A protein surface that mixes oily side chains, charged groups and exposed backbone poses a chemical problem: a binder must fit against it closely while compensating for the water it strips from polar atoms. Here the surface belongs to a cupin domain protein from Halobacteriales, and its partner is a 71-residue helical minibinder. All structures and binding effects below are computational estimates, with no experimental test behind them.

Target sequence: MYTHRSIDDVGPQEIEGIEPSLRAIGYELRPAEMRPSVWEYAAGESNNRHRQGEQEELYVVLSGRFEMEVDGETIELAEGDAVVVSPDAWRQLIAREDSRLLAVGAPNVADDGIVYEE

Starting binder: VNRKLTEKEQKQVAKALAKFLKEKGFDSITPETFAKAKTYKDFRKVLLESLGEENGEDAAIFLTELMGYFQ

Here is the predicted structure of the unmutated complex.
């Protein structure tokens, strides 16, 4: 059994006052063990600094370019780059161009994100 | 982790869920339907109560994606 969707056919979910924009491919694909999502950033947009409780996460730059702060380091990610982040690592991404990111968490745990609090 | 959302975050989730449900044909659901929900579990409970088990579980999958904005 398999499920097939084109990312471009999964409409973005924009929330006023929040960046980046989500394409909810996890809802469309219904994976059992993973939580995939696609995020679209305009240049200069960033997500929140956060970590996960249980999920290891894979990030793949589908287009554009990011800087990522992770475990006290800053790395640059270009199209085609991939990074695996352990649950405990604090991370935040900032787009340096209009960009598209694939994020995949495993295991499939709902509401696993932990927000950084100063 | 079932964090208590801020008032701003709560309104953003409620608005996004109501928009999604309207697109699915549930026109009676509005952001006010979620007025007392403060956490992921609260929102999930309201979905199940408002839509029944099958439709509520379907919407809860979308809710889990939305929570990615607030991590």
């Amino acid at each position: 059994m398999y499920t097939h969707r084109s990312i471009d056919d999964v409409g973005p979910q924009e929330i006023e006052g929040i960046e980046p924009s989500l394409r909810a491919i996890g809802y469309e694909l219904r994976p059992a063990e993973m939580r995939p999502s696609v995020w679209e950033y305009a240049a200069g947009e960033s997500n929140n600094r956060h970590r996960q409780g249980e999920q290891e996460e894979l990030y793949v730059v589908l287009s554009g370019r990011f800087e990522m702060e992770v475990d006290g380091e800053t790395i640059e990610l270009a199209e085609g780059d991939a990074v695996v982040v352990s649950p405990d690592a604090w991370r935040q991404l900032i787009a340096r161009e209009d960009s598209r990111l694939l994020a995949v968490g495993a295991p499939n745990v709902a509401d696993d994100g932990i927000v950084y609090e100063e | 982790v079932n964090r208590k959302l801020t008032e701003k975050e709560q309104k953003q989730v409620a608005k996004a869920l109501a928009k999604f449900l309207k697109e699915k044909g549930f026109d009676s659901i509005t952001p006010e339907t979620f007025a007392k929900a403060k956490t992921y579990k609260d929102f999930r409970k309201v979905l199940l109560e408002s839509l029944g088990e099958e439709n509520g579980e379907d919407a809860a999958i979308f809710l889990t994606e939305l929570m990615g904005y607030f991590q």

Each mutant is built on, and compared with, the reference: the best design so far, initially the starting binder. Residues belong to the binder unless identified as the target's.

The pair V1N and N2H is predicted to be unfavorable for binding. N1 still rests on target I114 but lacks the backbone hydrogen bonds that V1 makes to target D111, and H2 bonds to that aspartate through its side chain instead of its backbone. Poorer anchoring of the terminus may explain the decline, although T64 and Q71 also lose hydrogen bonds.

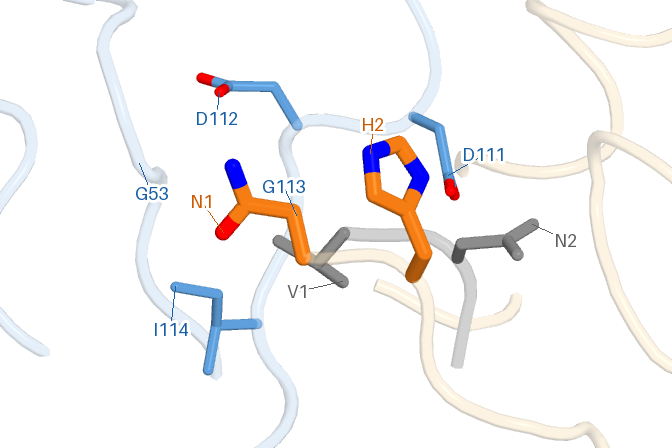
V1N and N2H near target D111 and I114, with old side chains in gray, new ones in orange and target residues in blue. Here and below, any dashes link polar atoms that lie close in one sampled model; the text counts only contacts that most of the models share.

The K15R and F20I variant is modeled as a weaker binder than the reference. In helix 1, the salt bridge from K15 to target E16 gives way to a glancing contact, and I20 no longer reaches target Y27 as the phenyl ring does. Either loss could contribute.

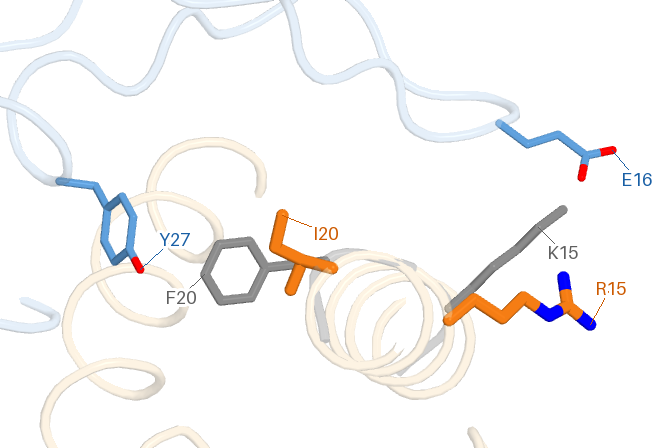
K15R and F20I with target E16 and Y27.

In mutant K15S, predicted binding is preserved, and the reference stays. Serine also gives up the salt bridge to target E16, so that pairing seems dispensable. This makes F20I the likelier cause of the previous decline.

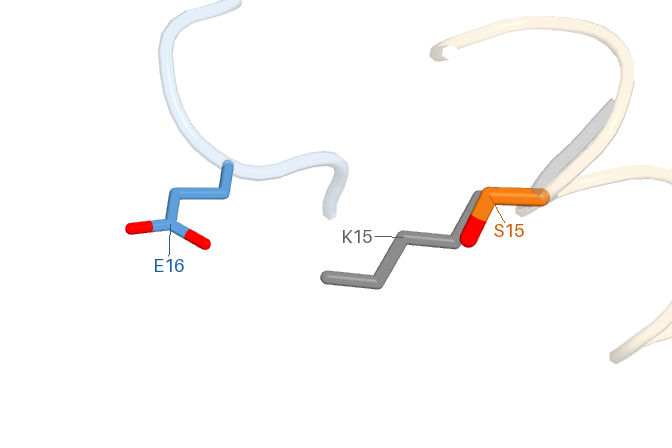
K15S with target E16.

F70E is computed to be neutral for binding and is not kept. At the end of helix 3, packing against target I18 is traded for a backbone hydrogen bond to target N48, while the new carboxylate sits near the like charge of target D111. Gains and costs may cancel.

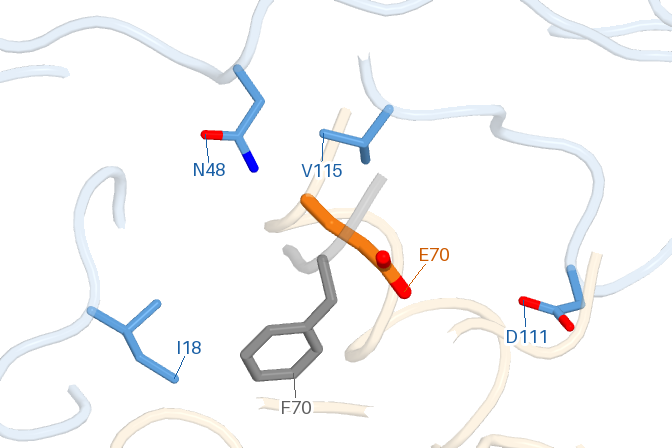
F70E with target I18, N48 and D111.

The V1I and N2D variant is expected to bind far more weakly than the reference. I1 keeps touching target I114, but both positions lose their backbone hydrogen bonds to target D111. D2 also brings a negative charge close to that aspartate, and repulsion plausibly deepens the loss.

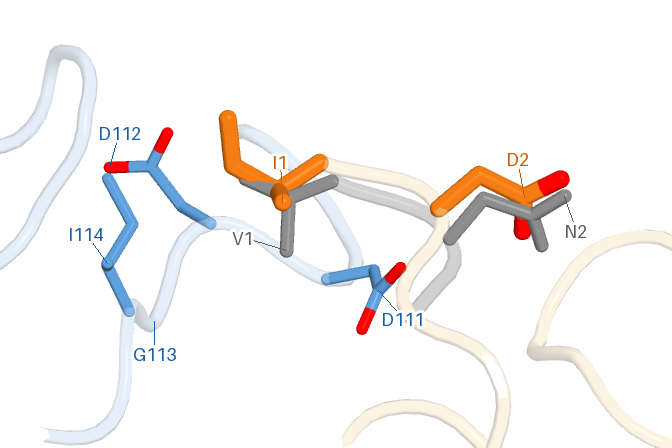
V1I and N2D with target D111 and I114.

With K4L and L48I, modeled binding is essentially unchanged, and neither edit is retained. These positions, in the N-terminal loop and helix 2, make no lasting contact with the target before or after.

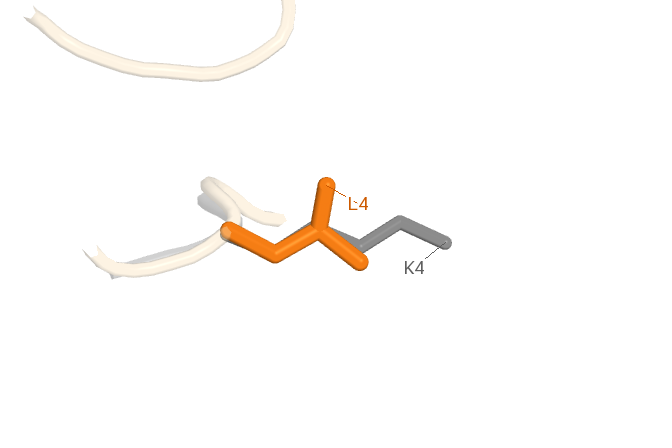
K4L, with no target residue near enough to be drawn.

Together, I61A and E65Q are predicted to favor binding, and this mutant becomes the reference. In helix 3, the smaller A61 still meets target Y27 and R30. E65 hydrogen-bonds to the backbone of target G26 and Y27, whereas Q65 bonds to that of target I25, G26 and P36 and also leans on target Y27. An amide can donate hydrogen bonds and is cheaper to bury than a carboxylate, which may help, though this mutant does not separate the two edits.

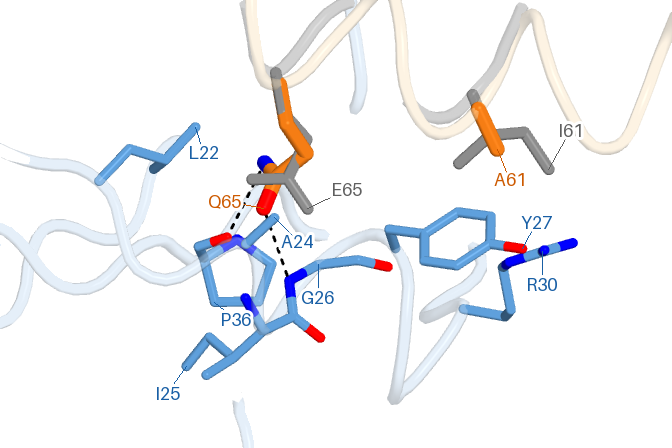
I61A and E65Q with target I25, G26, Y27, R30 and P36.

The V1K and Q12L variant is a weaker predicted binder than the new reference. K1 forms salt bridges with target E54 and D112, but the terminus lets go of target D111 and I114. In helix 1, L12 keeps the packing against target I15 and I18 but cannot make glutamine's hydrogen bond to the backbone of target E16. The new charge pairs apparently fail to repay these losses.

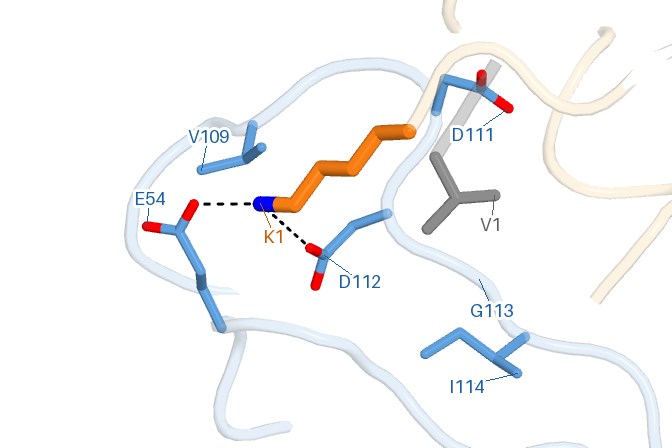
V1K with target E54, D111, D112 and I114.

In mutant Q65Y, computed binding is enhanced, and the edit is carried forward. Tyrosine drops glutamine's hydrogen bonds to the target backbone, keeps the packing on target A24, G26 and Y27, and extends it to target R35. Covering this patch with a broad ring seems worth more than hydrogen-bonding to it.

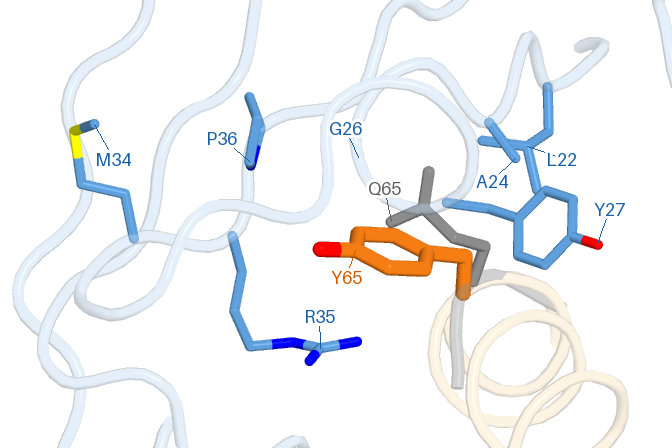
Q65Y with target A24, G26, Y27 and R35.

The combination of A16V and D58E is modeled as unfavorable for binding. V16 in helix 1 sits more snugly against target I15, and E58 in helix 3 reproduces aspartate's hydrogen bond to target Y27 and salt bridge to target R30. These local contacts do not explain the decline, though hydrogen bonds lost from K24 to target Y27 and from Q71 to target H50 might.

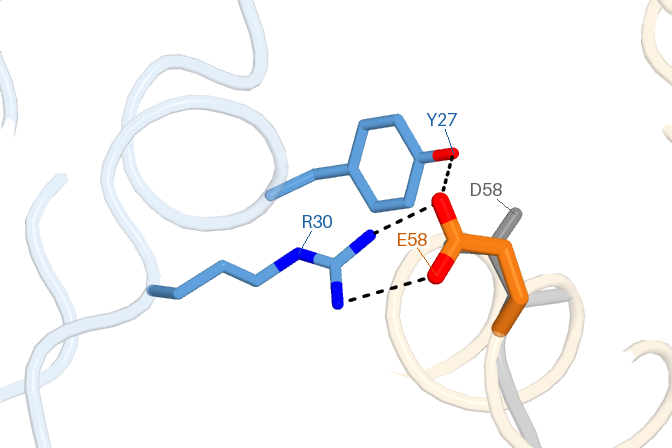
D58E with target Y27 and R30.

The T33S and Y69M variant is predicted to bind more strongly than the reference and replaces it. Loop position 33 stays clear of the target. In helix 3, M69 gives up tyrosine's hydrogen bonds to the backbone of target Q13 and L22, and nestles among target Q13, I15, I18, L22 and W39. A flexible, nonpolar side chain may fit this largely hydrophobic pocket better, although a contribution from T33S cannot be excluded.

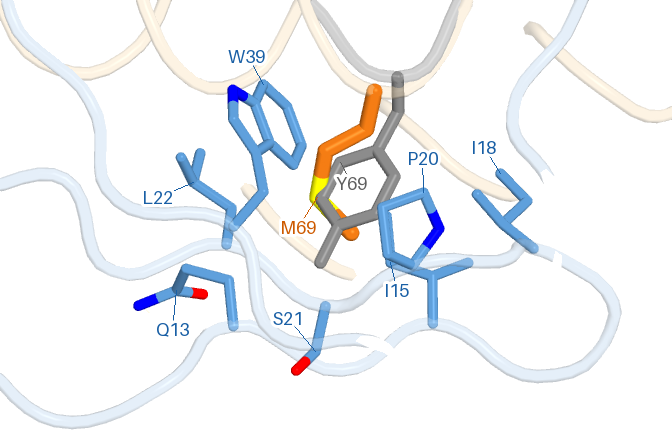
Y69M with target Q13, I15, I18, L22 and W39.

With T64F and F70R, expected binding is greatly diminished. F64 in helix 3 spreads over more of the target but loses threonine's hydrogen bonds to target R35. R70 leaves target I15 and I18 for a salt bridge with target D111, while V1 and N2 detach from that residue. The arginine may compete with the terminus, or the bulky ring may disturb the target loop.

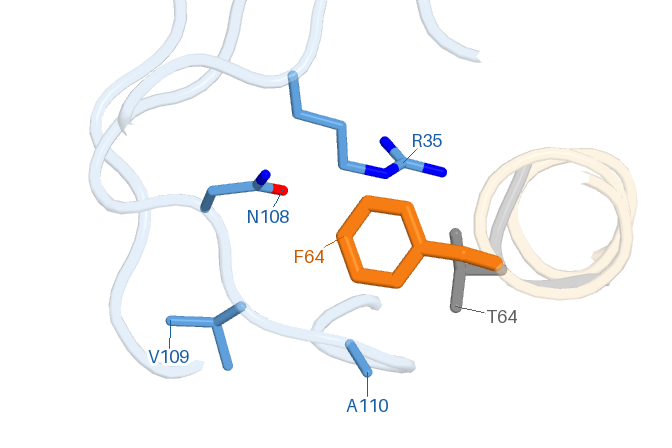
T64F with target R35, N108, V109 and A110.

Y40N is computed to be unfavorable for binding. The helix 2 tyrosine lies against target A110 and D111; asparagine gains a hydrogen bond to the aspartate but loses the alanine. V1 and N2 again release the target, suggesting that the ring helps position this target loop for the binder's terminus.

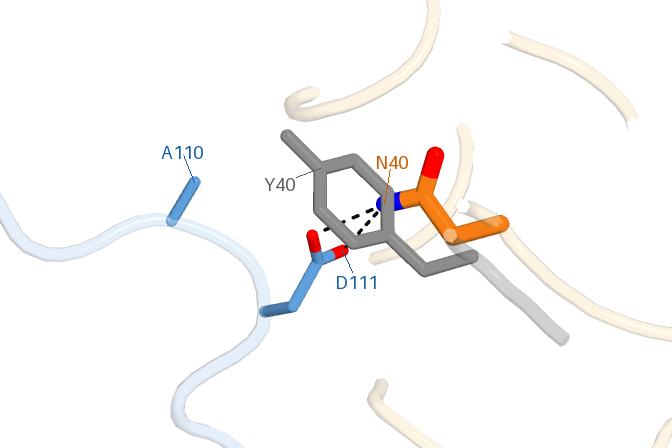
Y40N with target A110 and D111.

The A35S and A61I variant is about equal to the reference in modeled binding and is not adopted. Loop position 35 stays off the interface, and restoring I61 adds contact with target R30 to that with target Y27. This tolerance suggests that the earlier joint gain owes more to E65Q than to I61A.

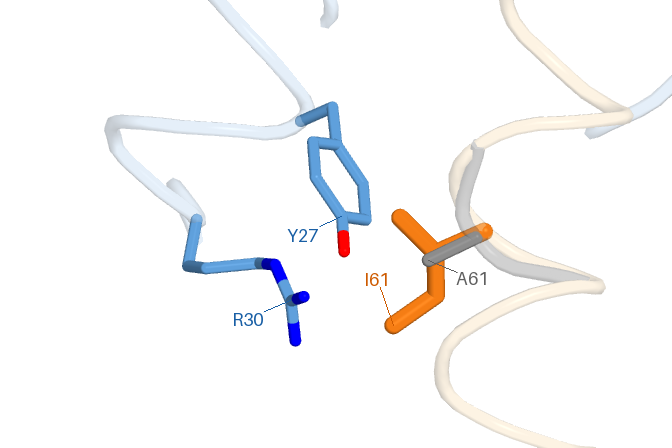
A61I with target Y27 and R30.

In mutant R3Q, predicted binding is diminished. This N-terminal arginine rests on target V115, whereas glutamine shifts to target I114 and hydrogen-bonds to target E117 and the backbone of target V115. The contacts offer no clear explanation, but removing a positive charge near an acidic stretch may be costly.

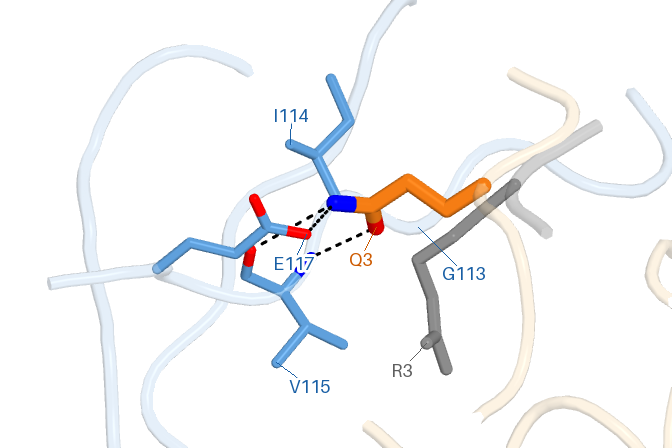
R3Q with target I114, V115 and E117.

T64D is expected to be neutral for binding, so threonine stays. Aspartate loses the side-chain hydrogen bond to target R35 but keeps the backbone one, along with the packing on target A110. The side-chain bond therefore looks expendable.

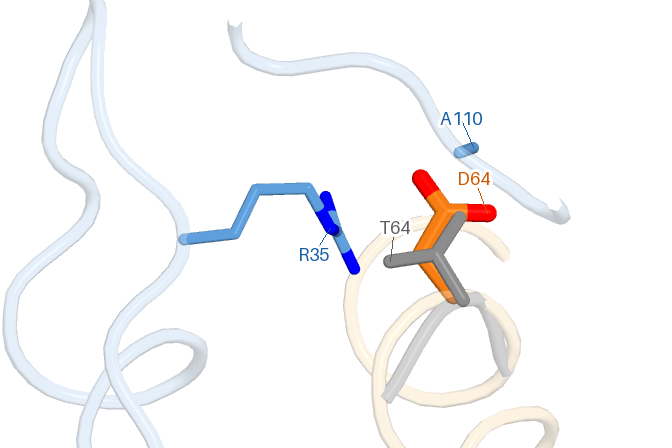
T64D with target R35 and A110.

The V1K and Y65M variant is modeled as a weaker binder than the reference. K1 again abandons target D111 and I114 for salt bridges with target E54 and D112. M65 keeps tyrosine's partners and adds target L22 and S37, but neighboring T64 loses its hydrogen bonds to target R35. V1K is suspect because both mutants carrying it decline, yet it is never tested alone.

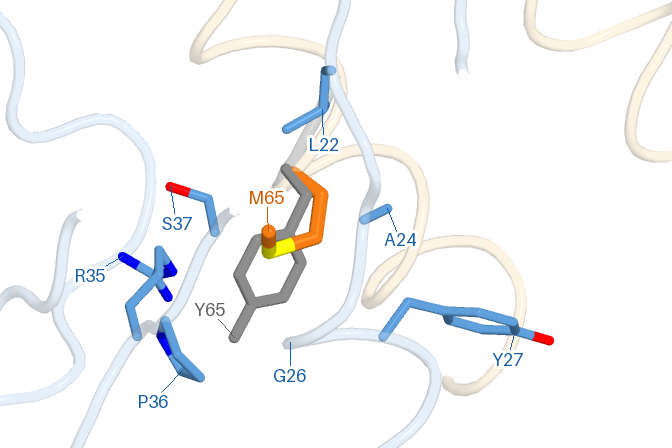
Y65M with target L22, A24, G26, Y27, R35 and S37.

The best design overall carries T33S, I61A, E65Y (by way of glutamine) and Y69M. It is predicted to bind far better than the starting binder, and its interface is modeled with confidence.

Final binder: VNRKLTEKEQKQVAKALAKFLKEKGFDSITPESFAKAKTYKDFRKVLLESLGEENGEDAAAFLTYLMGMFQ

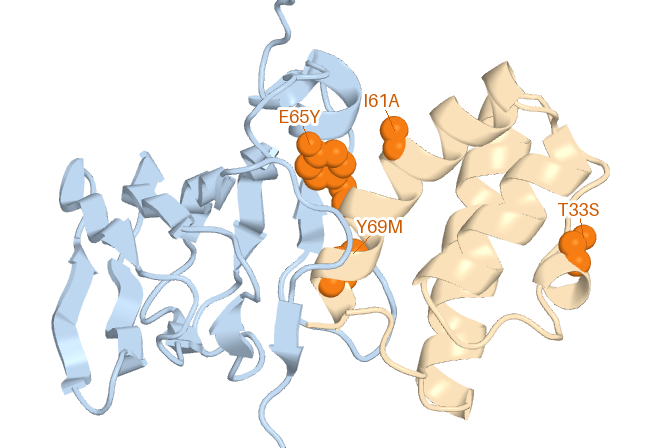
The whole final complex, with the target in pale blue, the binder in pale orange and the side chains that differ from the start as orange spheres.

Against this target, the predictions favor uncharged packing from helix 3: tyrosine at position 65 over target A24, G26, Y27 and R35, and probably methionine at position 69 among target I15, I18, L22 and W39. Around target Y27, they support keeping the ring of F20 and the polar contacts of K24 and D58. They also favor an N-terminal anchor, with the backbones of V1 and N2 bonded to target D111, arginine at position 3, and the ring of Y40 against target A110 and D111.

There is more freedom at positions 15, 61, 64 and 70, which tolerate serine, isoleucine, aspartate and glutamate respectively. The predictions argue against an acidic residue at position 2 alongside V1I, and against combining a bulky ring at 64 with arginine at 70. Above all, they discourage edits that pull the N-terminal backbone off target D111, even in exchange for new salt bridges or hydrogen bonds.